# An antibody interface on bacterial acylphosphatase

A tryptophan, set in a helix among several arginines, distinguishes the site on bacterial acylphosphatase examined here. A glycine-rich loop precedes the helix, and the target's C-terminal tyrosine lies nearby.

Target sequence: MALGTRNYNVSGQVQGVGYRWFVMRRAHALGIVGWVRNRRDGTVEVWAEGEETVLDELEKELREGPPGASVRELHGGSVNSSGTHTDFIVRY

Starting antibody Fv: VH: QITLKESGPTLVKPTQTLTLTCTVSGFSVTDFPVHWIRQPPGKALEWLGVIEPNDDKYYNAAFMSRLTITKDNSKNQVVLTMNNMDPVDTATYYCARRLDWYNSLLYWGQGTLVTVSS VL: DIQMTQSPSSLSASVGDRVTITCKASQDIERKVAWYQQKPGKAPKLLIYDAKTRATGVPDRFSGSGYGTDFTFTISSLQPEDIATYFCQQSFTDVYTFGQGTKLEIK

This is the structural model for those sequences.
Amino acid sequence: MALGTRNYNVSGQVQGVGYRWFVMRRAHALGIVGWVRNRRDGTVEVWAEGEETVLDELEKELREGPPGASVRELHGGSVNSSGTHTDFIVRY
Amino acid sequence: QITLKESGPTLVKPTQTLTLTCTVSGFSVTDFPVHWIRQPPGKALEWLGVIEPNDDKYYNAAFMSRLTITKDNSKNQVVLTMNNMDPVDTATYYCARRLDWYNSLLYWGQGTLVTVSS
Amino acid sequence: DIQMTQSPSSLSASVGDRVTITCKASQDIERKVAWYQQKPGKAPKLLIYDAKTRATGVPDRFSGSGYGTDFTFTISSLQPEDIATYFCQQSFTDVYTFGQGTKLEIK
Repeated sequence: MALGTRNYNVSGQVQGVGYRWFVMRRAHALGIVGWVRNRRDGTVEVWAEGEETVLDELEKELREGPPGASVRELHGGSVNSSGTHTDFIVRY
Repeated sequence: QITLKESGPTLVKPTQTLTLTCTVSGFSVTDFPVHWIRQPPGKALEWLGVIEPNDDKYYNAAFMSRLTITKDNSKNQVVLTMNNMDPVDTATYYCARRLDWYNSLLYWGQGTLVTVSS
Repeated sequence: DIQMTQSPSSLSASVGDRVTITCKASQDIERKVAWYQQKPGKAPKLLIYDAKTRATGVPDRFSGSGYGTDFTFTISSLQPEDIATYFCQQSFTDVYTFGQGTKLEIK
């Protein structure tokens, strides 16, 4: 029932290891909309909109990452919604 | 309709640099990654690399030291450059694009055979 | 880079036979494996992606299964037009890897 928006920045060994594609797969499975992108500083940024309990589940998965990734830190949290997303995509 | 087409020289001398162009239609290189794959005659497919819309690049470790992939957004083209060609690099070279929502390669060019010999 | 070990390297079977080809990944890749068919002189054709999903227009006799590291591709009843080389491929990371291929011949 409660909808939210989260913006995360994930550091560690998270680029080149399939992390963005992992995030997209999990977001699709959870019905979350938004996007994921690589940042030039080597981090991965996630924008996620959905029901608060599934967003909590996504956050848990973001901290774990896929096999081969190594998550050091996850920064961010709830933000004000832009409200325009209808799917979950990899942004470039 | 989505298409990809490889073009460039069919014969290269050892030590020369190969440059191949992939011209795409039906989508923009600013929207989808484009991959390069090669296949020596009678042998396995070898994935070479990919360029993403934001110019991020990932390469097969075996080719990374002599391989560069670039693109020209205005021409909707992707360019493969491979230095120091050797006869073992004789292969058919393909460019390809993934499915809309999955990373598997659905759209392939017809391929171009590049022969490396004296 | 993730290694994909495909077996057998070649096989020969009769029309109507059930054919099985396997791939093993060097690490857990979940279900991010695809199977391609390649006929002589042609570009590869995607048959199966995400381990078990058939691409559009691919006949029901082609199927795939697996999760993690061990993957299987099956042709339930071999047809003459299935003469080809078959490749598995992982797309789990940003660096893709093909298996060595399986040449399929019909007796």

Structures and effects on binding were all computed rather than measured, reflecting how a structure prediction model judged each interface. A script chose the substitutions, and each trial was built on and compared with the running best. Antibody residues are labelled heavy or light, and unlabelled residues belong to the target. Numbering runs sequentially along each chain, without an antibody scheme.

## Polar contacts with the loop and helix

The first trial combined heavy Y58R, light E30R and light T93V. Heavy Y58 had rested on G16 and hydrogen-bonded to N38, light E30 had formed a salt bridge with R25, and light T93 had touched V17. The set was predicted to be very harmful. No reliable pose emerged, though an arginine facing R25 would plausibly be repelled.

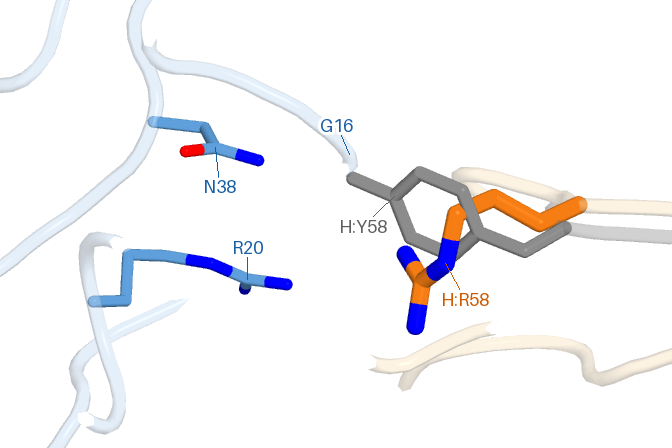
Heavy Y58R overlaid on the earlier pose near G16, R20 and N38, with the old side chain gray, the new one orange and target residues blue. The close-ups each come from a single predicted structure, whose polar contacts are dashed; only those that persist from model to model count as bonds in the text.

Heavy N103P replaced an asparagine lying against W21, and was predicted to be harmful. Proline kept that contact and heavy R98 reached W21 and Y92, but light F92 left P66 and light D94 lost its hydrogen bond to W21. The stiffer loop may have shifted the fit in this background.

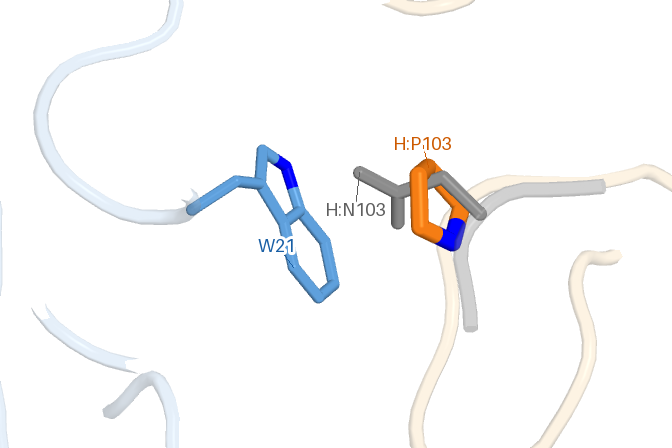
Heavy N103P beside W21.

Next came heavy R98L with light D94V. The arginine had only grazed Y92, whereas the aspartate had hydrogen-bonded to W21 and the backbone of G16, V17 and G18, and paired with R20. Predicted harm was severe, and the complex could not be placed with confidence. Valine's inability to make those polar bonds was a likely contributor.

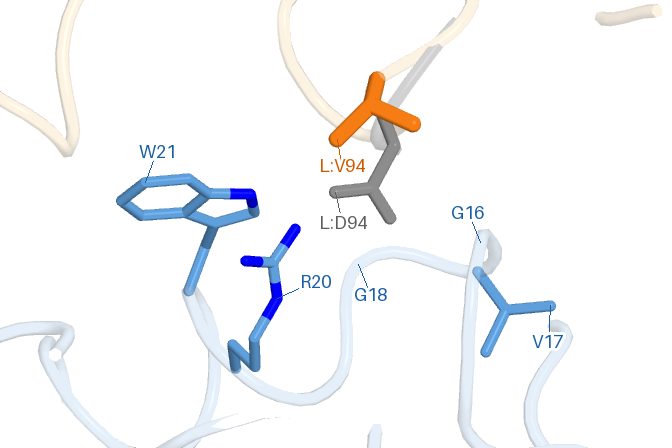
Light D94V overlaid on the earlier pose near G16, V17, G18, R20 and W21.

Light E30V, tried alone, removed the acidic partner of R25. It was predicted to be very harmful and left no dependable pose, suggesting that this charge pair helped position the light chain.

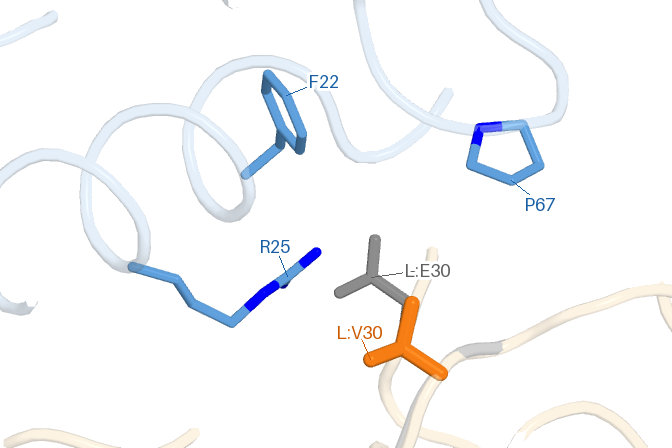
Light E30V overlaid on the earlier pose near F22, R25 and P67.

Heavy E52I, R98E and N103Y altered, respectively, a glutamate that paired with R20 and touched Y92, an arginine skimming Y92, and an asparagine against W21. Together they were computed to be very harmful. The pose was uncertain, and the missing partner for R20 was only one possible cause.

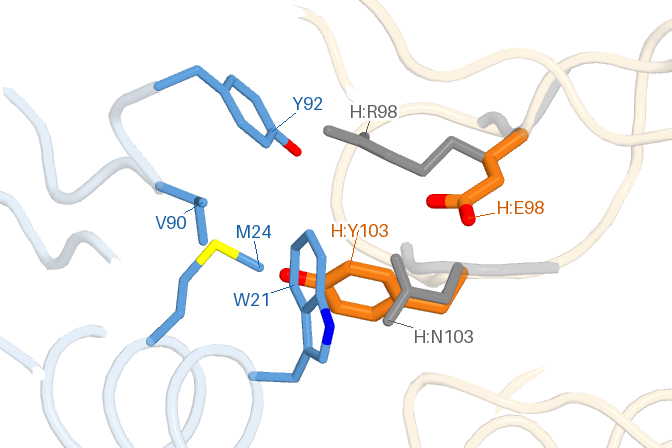
Heavy N103Y and R98E overlaid on the earlier pose near W21, M24, V90 and Y92.

Heavy Y58H, heavy N103G and light E30T changed the residues that met G16 and N38, W21, and R25. This trial too was predicted to be very harmful, with no trustworthy pose. Losing the acid opposite R25 may have sufficed, given the result with valine.

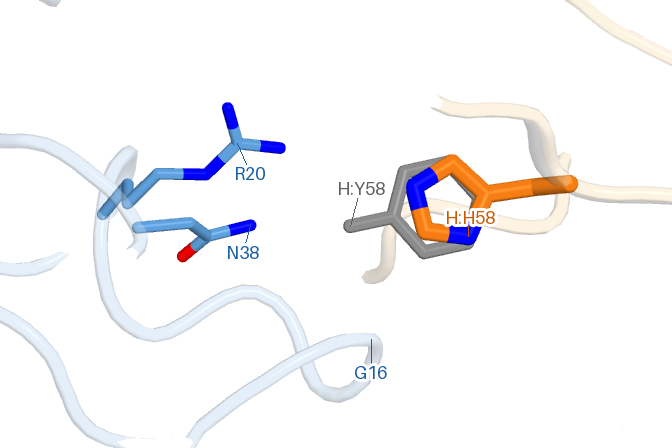
Heavy Y58H overlaid on the earlier pose near G16, R20 and N38.

## Heavy CDR3 and light CDR1 along the helix

Heavy R98M, still on the starting design, replaced the arginine that grazed Y92. It was predicted to be helpful and became the running best. Methionine settled against W21, while heavy W101 gained contacts with M24, H28 and I89. An uncharged side chain perhaps let the loop approach this largely nonpolar patch.

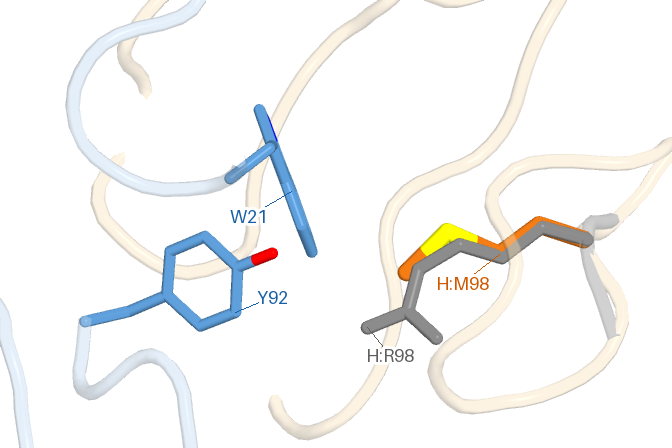
Heavy R98M beside W21 and Y92.

Heavy W101R and N103P then exchanged the tryptophan on that patch and the asparagine against W21. The pair was predicted to be harmful. Arginine hydrogen-bonded to H28 and formed a salt bridge with D87, and proline stayed on W21. The new polar bonds may not have repaid the lost aromatic packing, although proline could also have been responsible.

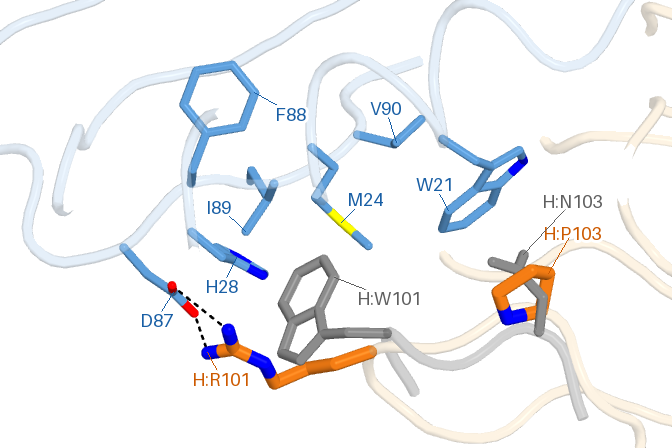
Heavy W101R and N103P near W21, M24, H28, D87 and I89.

Heavy N103P was next tried alone at the W21 contact, now alongside heavy M98. Here it was predicted to be very harmful. With no reliable pose, contacts could not explain why it fared worse than the preceding pair.

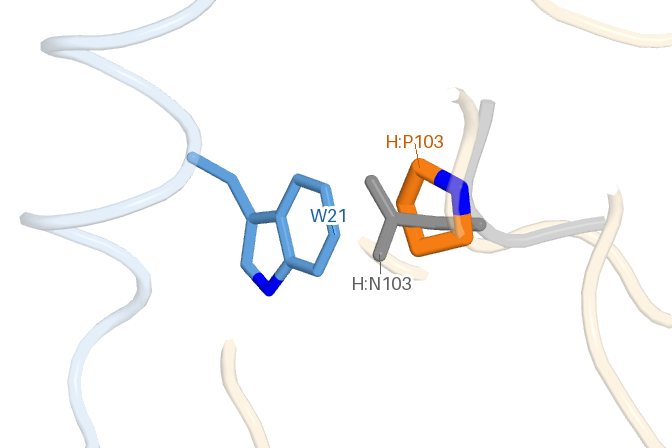
Heavy N103P next to W21.

Heavy W101Y accompanied light K32V. The tryptophan had covered M24, H28 and I89, and the lysine had pressed against the like-charged R25. Predicted to be helpful, both substitutions were carried forward. Tyrosine retained only the I89 contact, while valine still touched R25. Relief of charge repulsion was a plausible reason, but neither change was tested alone.

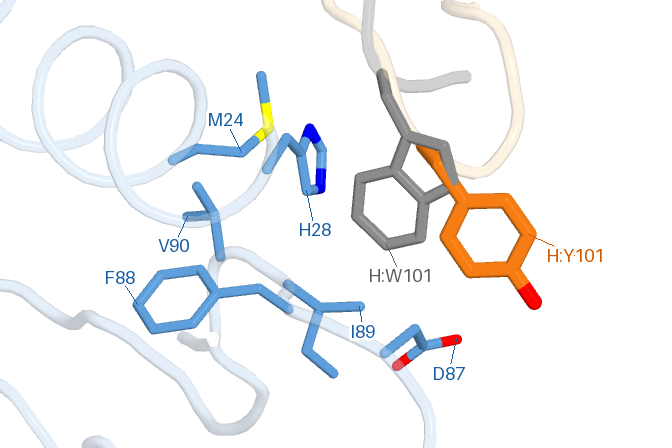
Heavy W101Y near M24, H28, D87 and I89.

Heavy M98R and N103P changed two residues lying on W21, while light R31N changed one without a steady target contact. The combination was predicted to be helpful and became the running best. The restored arginine lay on W21 and hydrogen-bonded to Y92, proline touched W21, and light N31 brushed R25, although light D94 lost its bond to W21. Removing a positive charge near R25 may have helped. Proline's effect apparently depended on its surroundings, and no single substitution could be credited.

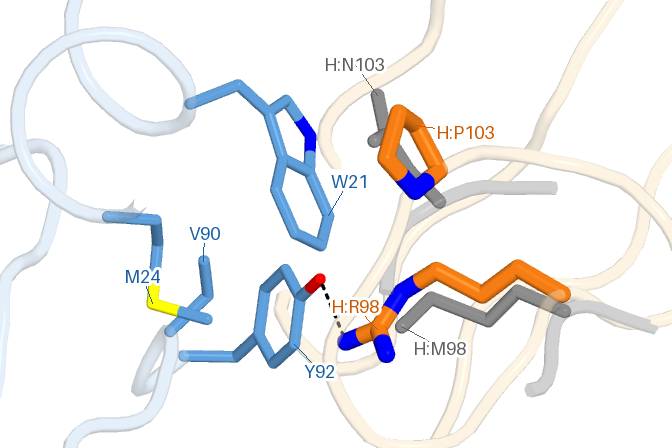
Heavy M98R and N103P near W21, M24, V90 and Y92.

## The C-terminal segment and the proline pair

Heavy E52Y and light T93W put large rings in place of the glutamate contacting R20 and Y92 and the threonine on V17. They were predicted to be very harmful. No credible pose remained, perhaps because the salt bridge was removed or the loop was crowded.

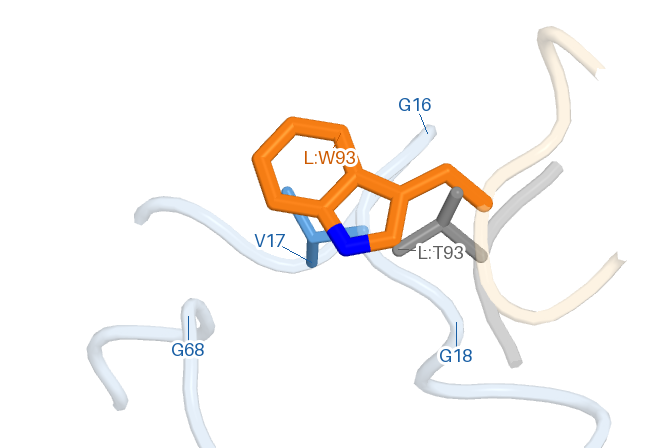
Light T93W overlaid on the earlier pose near G16, V17, G18 and G68.

Heavy P53V and Y101Q replaced a proline on Y92 and a tyrosine that by now lay against D87 and I89 and hydrogen-bonded to D87. The computed effect was harmful. Valine still met Y92, and glutamine kept the D87 bond without the packing. Heavy P33, E52 and N54 stopped packing around Y92, though heavy E52 gained a hydrogen bond to it. Looser contact with the C-terminal segment probably contributed.

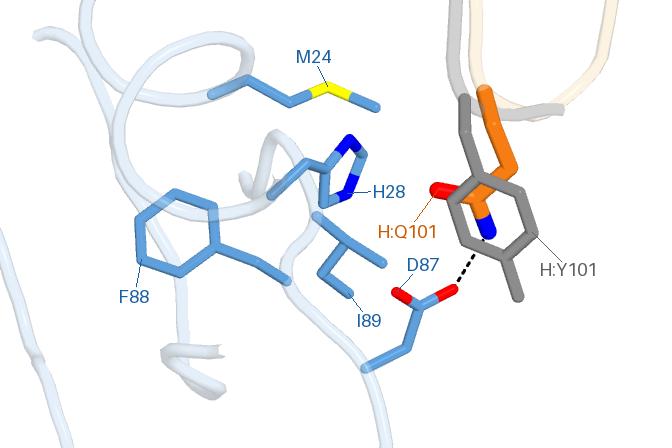
Heavy Y101Q near M24, H28, D87 and I89.

Heavy E52W, at the contact with R20 and Y92, was paired with light F92V, at a ring spanning R25, P66 and P67. The trial was predicted to be very harmful. Tryptophan lay against R20, W21 and V90, heavy D56 took over the pairing with R20, and valine reached only P67. Heavy Y58 also lost N38 and heavy Y101 lost I89, suggesting a broader rearrangement that the replacement salt bridge could not offset.

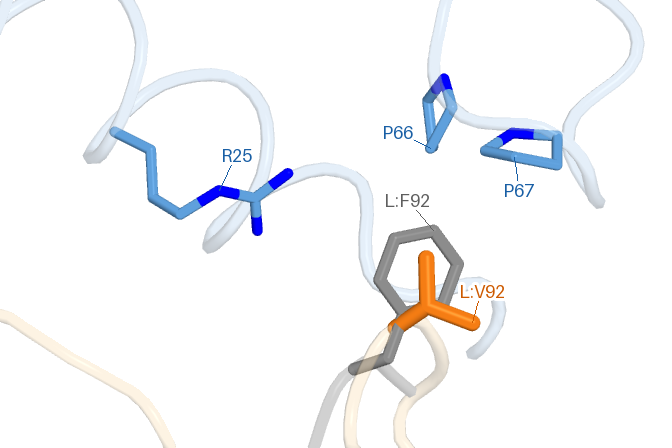
Light F92V beside R25, P66 and P67.

Light F92Y added a hydroxyl to the same ring over R25, P66 and P67. It was predicted to be harmless, with no clear gain, and the running best kept phenylalanine. Those contacts persisted, presumably because the ring supplied them.

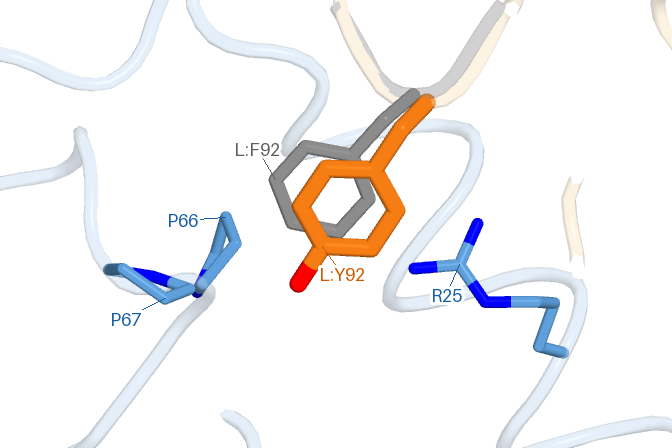
Light F92Y beside R25, P66 and P67.

## The light-chain acids and the surroundings of target Y92

Heavy Y101D and light E30L replaced the tyrosine on D87 and I89 and the glutamate now bridging R25 and R26. This pair was predicted to be harmful. Aspartate merely skimmed W21 and M24, and leucine rested on P67. Light F92 left R25, and light D94 traded its backbone bonds with V17 and G18 for one with G16. Repulsion from D87 and the lost salt bridges were both plausible costs.

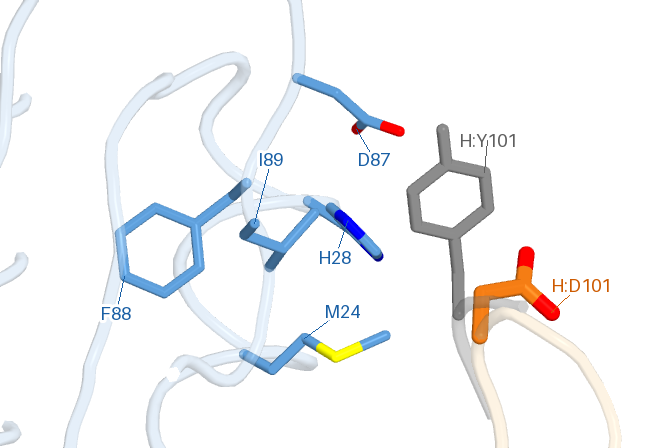
Heavy Y101D near M24, H28, D87 and I89.

Heavy D56Y and light D94L exchanged two aspartates, the first scarcely reaching N38, the second touching G16, bonding to the V17 and G18 backbone and pairing with R20. The predicted harm was large. Tyrosine found R40, but leucine retained only G16, and heavy Y58 lost G16 and N38. As with valine earlier, a nonpolar side chain at light 94 probably left the loop's backbone without a partner.

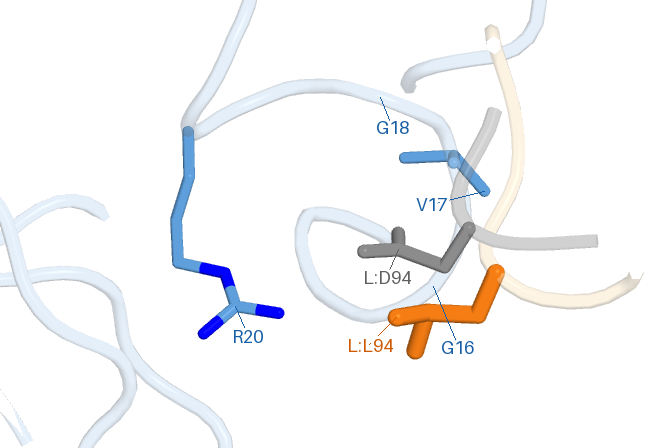
Light D94L beside G16, V17, G18 and R20.

Heavy P33W, at a proline touching target Y92, was combined with light F92Y over R25, P66 and P67. The result was predicted to be very harmful. The light-chain ring kept its contacts, and tryptophan met W21 and hydrogen-bonded to target Y92, but heavy R98 lost both of those partners and heavy Y101 left I89. Since light F92Y alone had appeared harmless, crowding by the tryptophan was the likelier cause.

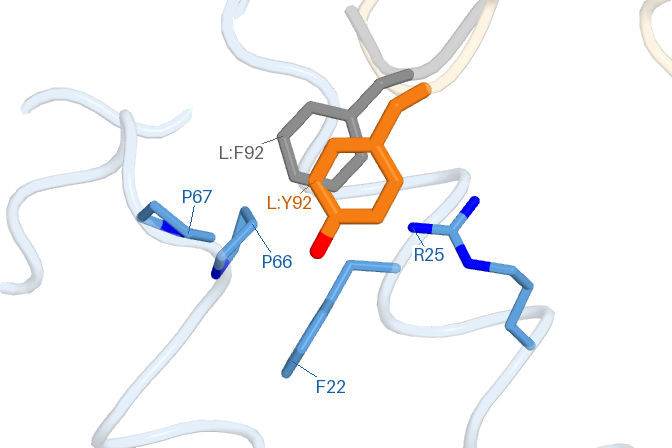
Light F92Y near F22, R25, P66 and P67.

## The interface as a whole

The best design overall carried heavy W101Y and N103P with light R31N and K32V, heavy 98 having returned to arginine. It was predicted to bind far better than the start, with a confidently modelled interface.

Final sequence: VH: QITLKESGPTLVKPTQTLTLTCTVSGFSVTDFPVHWIRQPPGKALEWLGVIEPNDDKYYNAAFMSRLTITKDNSKNQVVLTMNNMDPVDTATYYCARRLDYYPSLLYWGQGTLVTVSS VL: DIQMTQSPSSLSASVGDRVTITCKASQDIENVVAWYQQKPGKAPKLLIYDAKTRATGVPDRFSGSGYGTDFTFTISSLQPEDIATYFCQQSFTDVYTFGQGTKLEIK

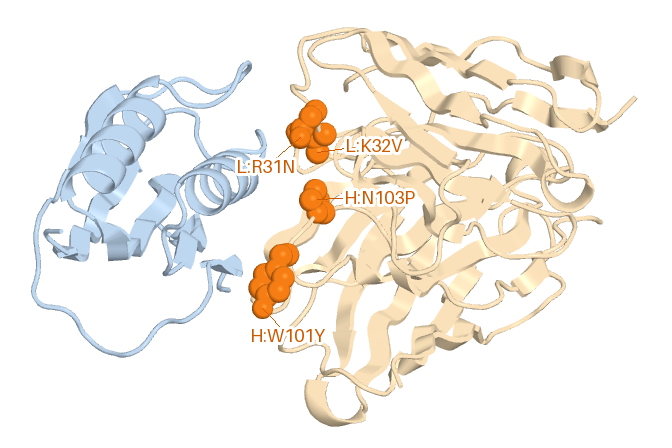
The final complex, with the target pale blue, the antibody pale orange and side chains that differ from the start as orange spheres.

The predictions favored acids facing the target's arginines: light E30 against R25 and R26, heavy E52 against R20, and light D94 between R20 and the glycine-rich backbone. Of these, only light E30 was tested in isolation. They also favored aromatic rings at light 92 (phenylalanine or tyrosine) over R25 and the proline pair, at heavy 101 against I89, and, on the evidence of combined substitutions, at heavy 58 by G16 and N38.

Neutral residues at light 31 and 32 accompanied predicted gains near R25. Beside W21, heavy 98 and 103 were best chosen together, as methionine with asparagine or, in the final background, arginine with proline. The predictions argued against removing the three acids, placing positive charge near R25, shrinking the aromatic contacts to non-aromatic ones, or introducing bulky rings at heavy 33 and 52 beside the target's terminal tyrosine.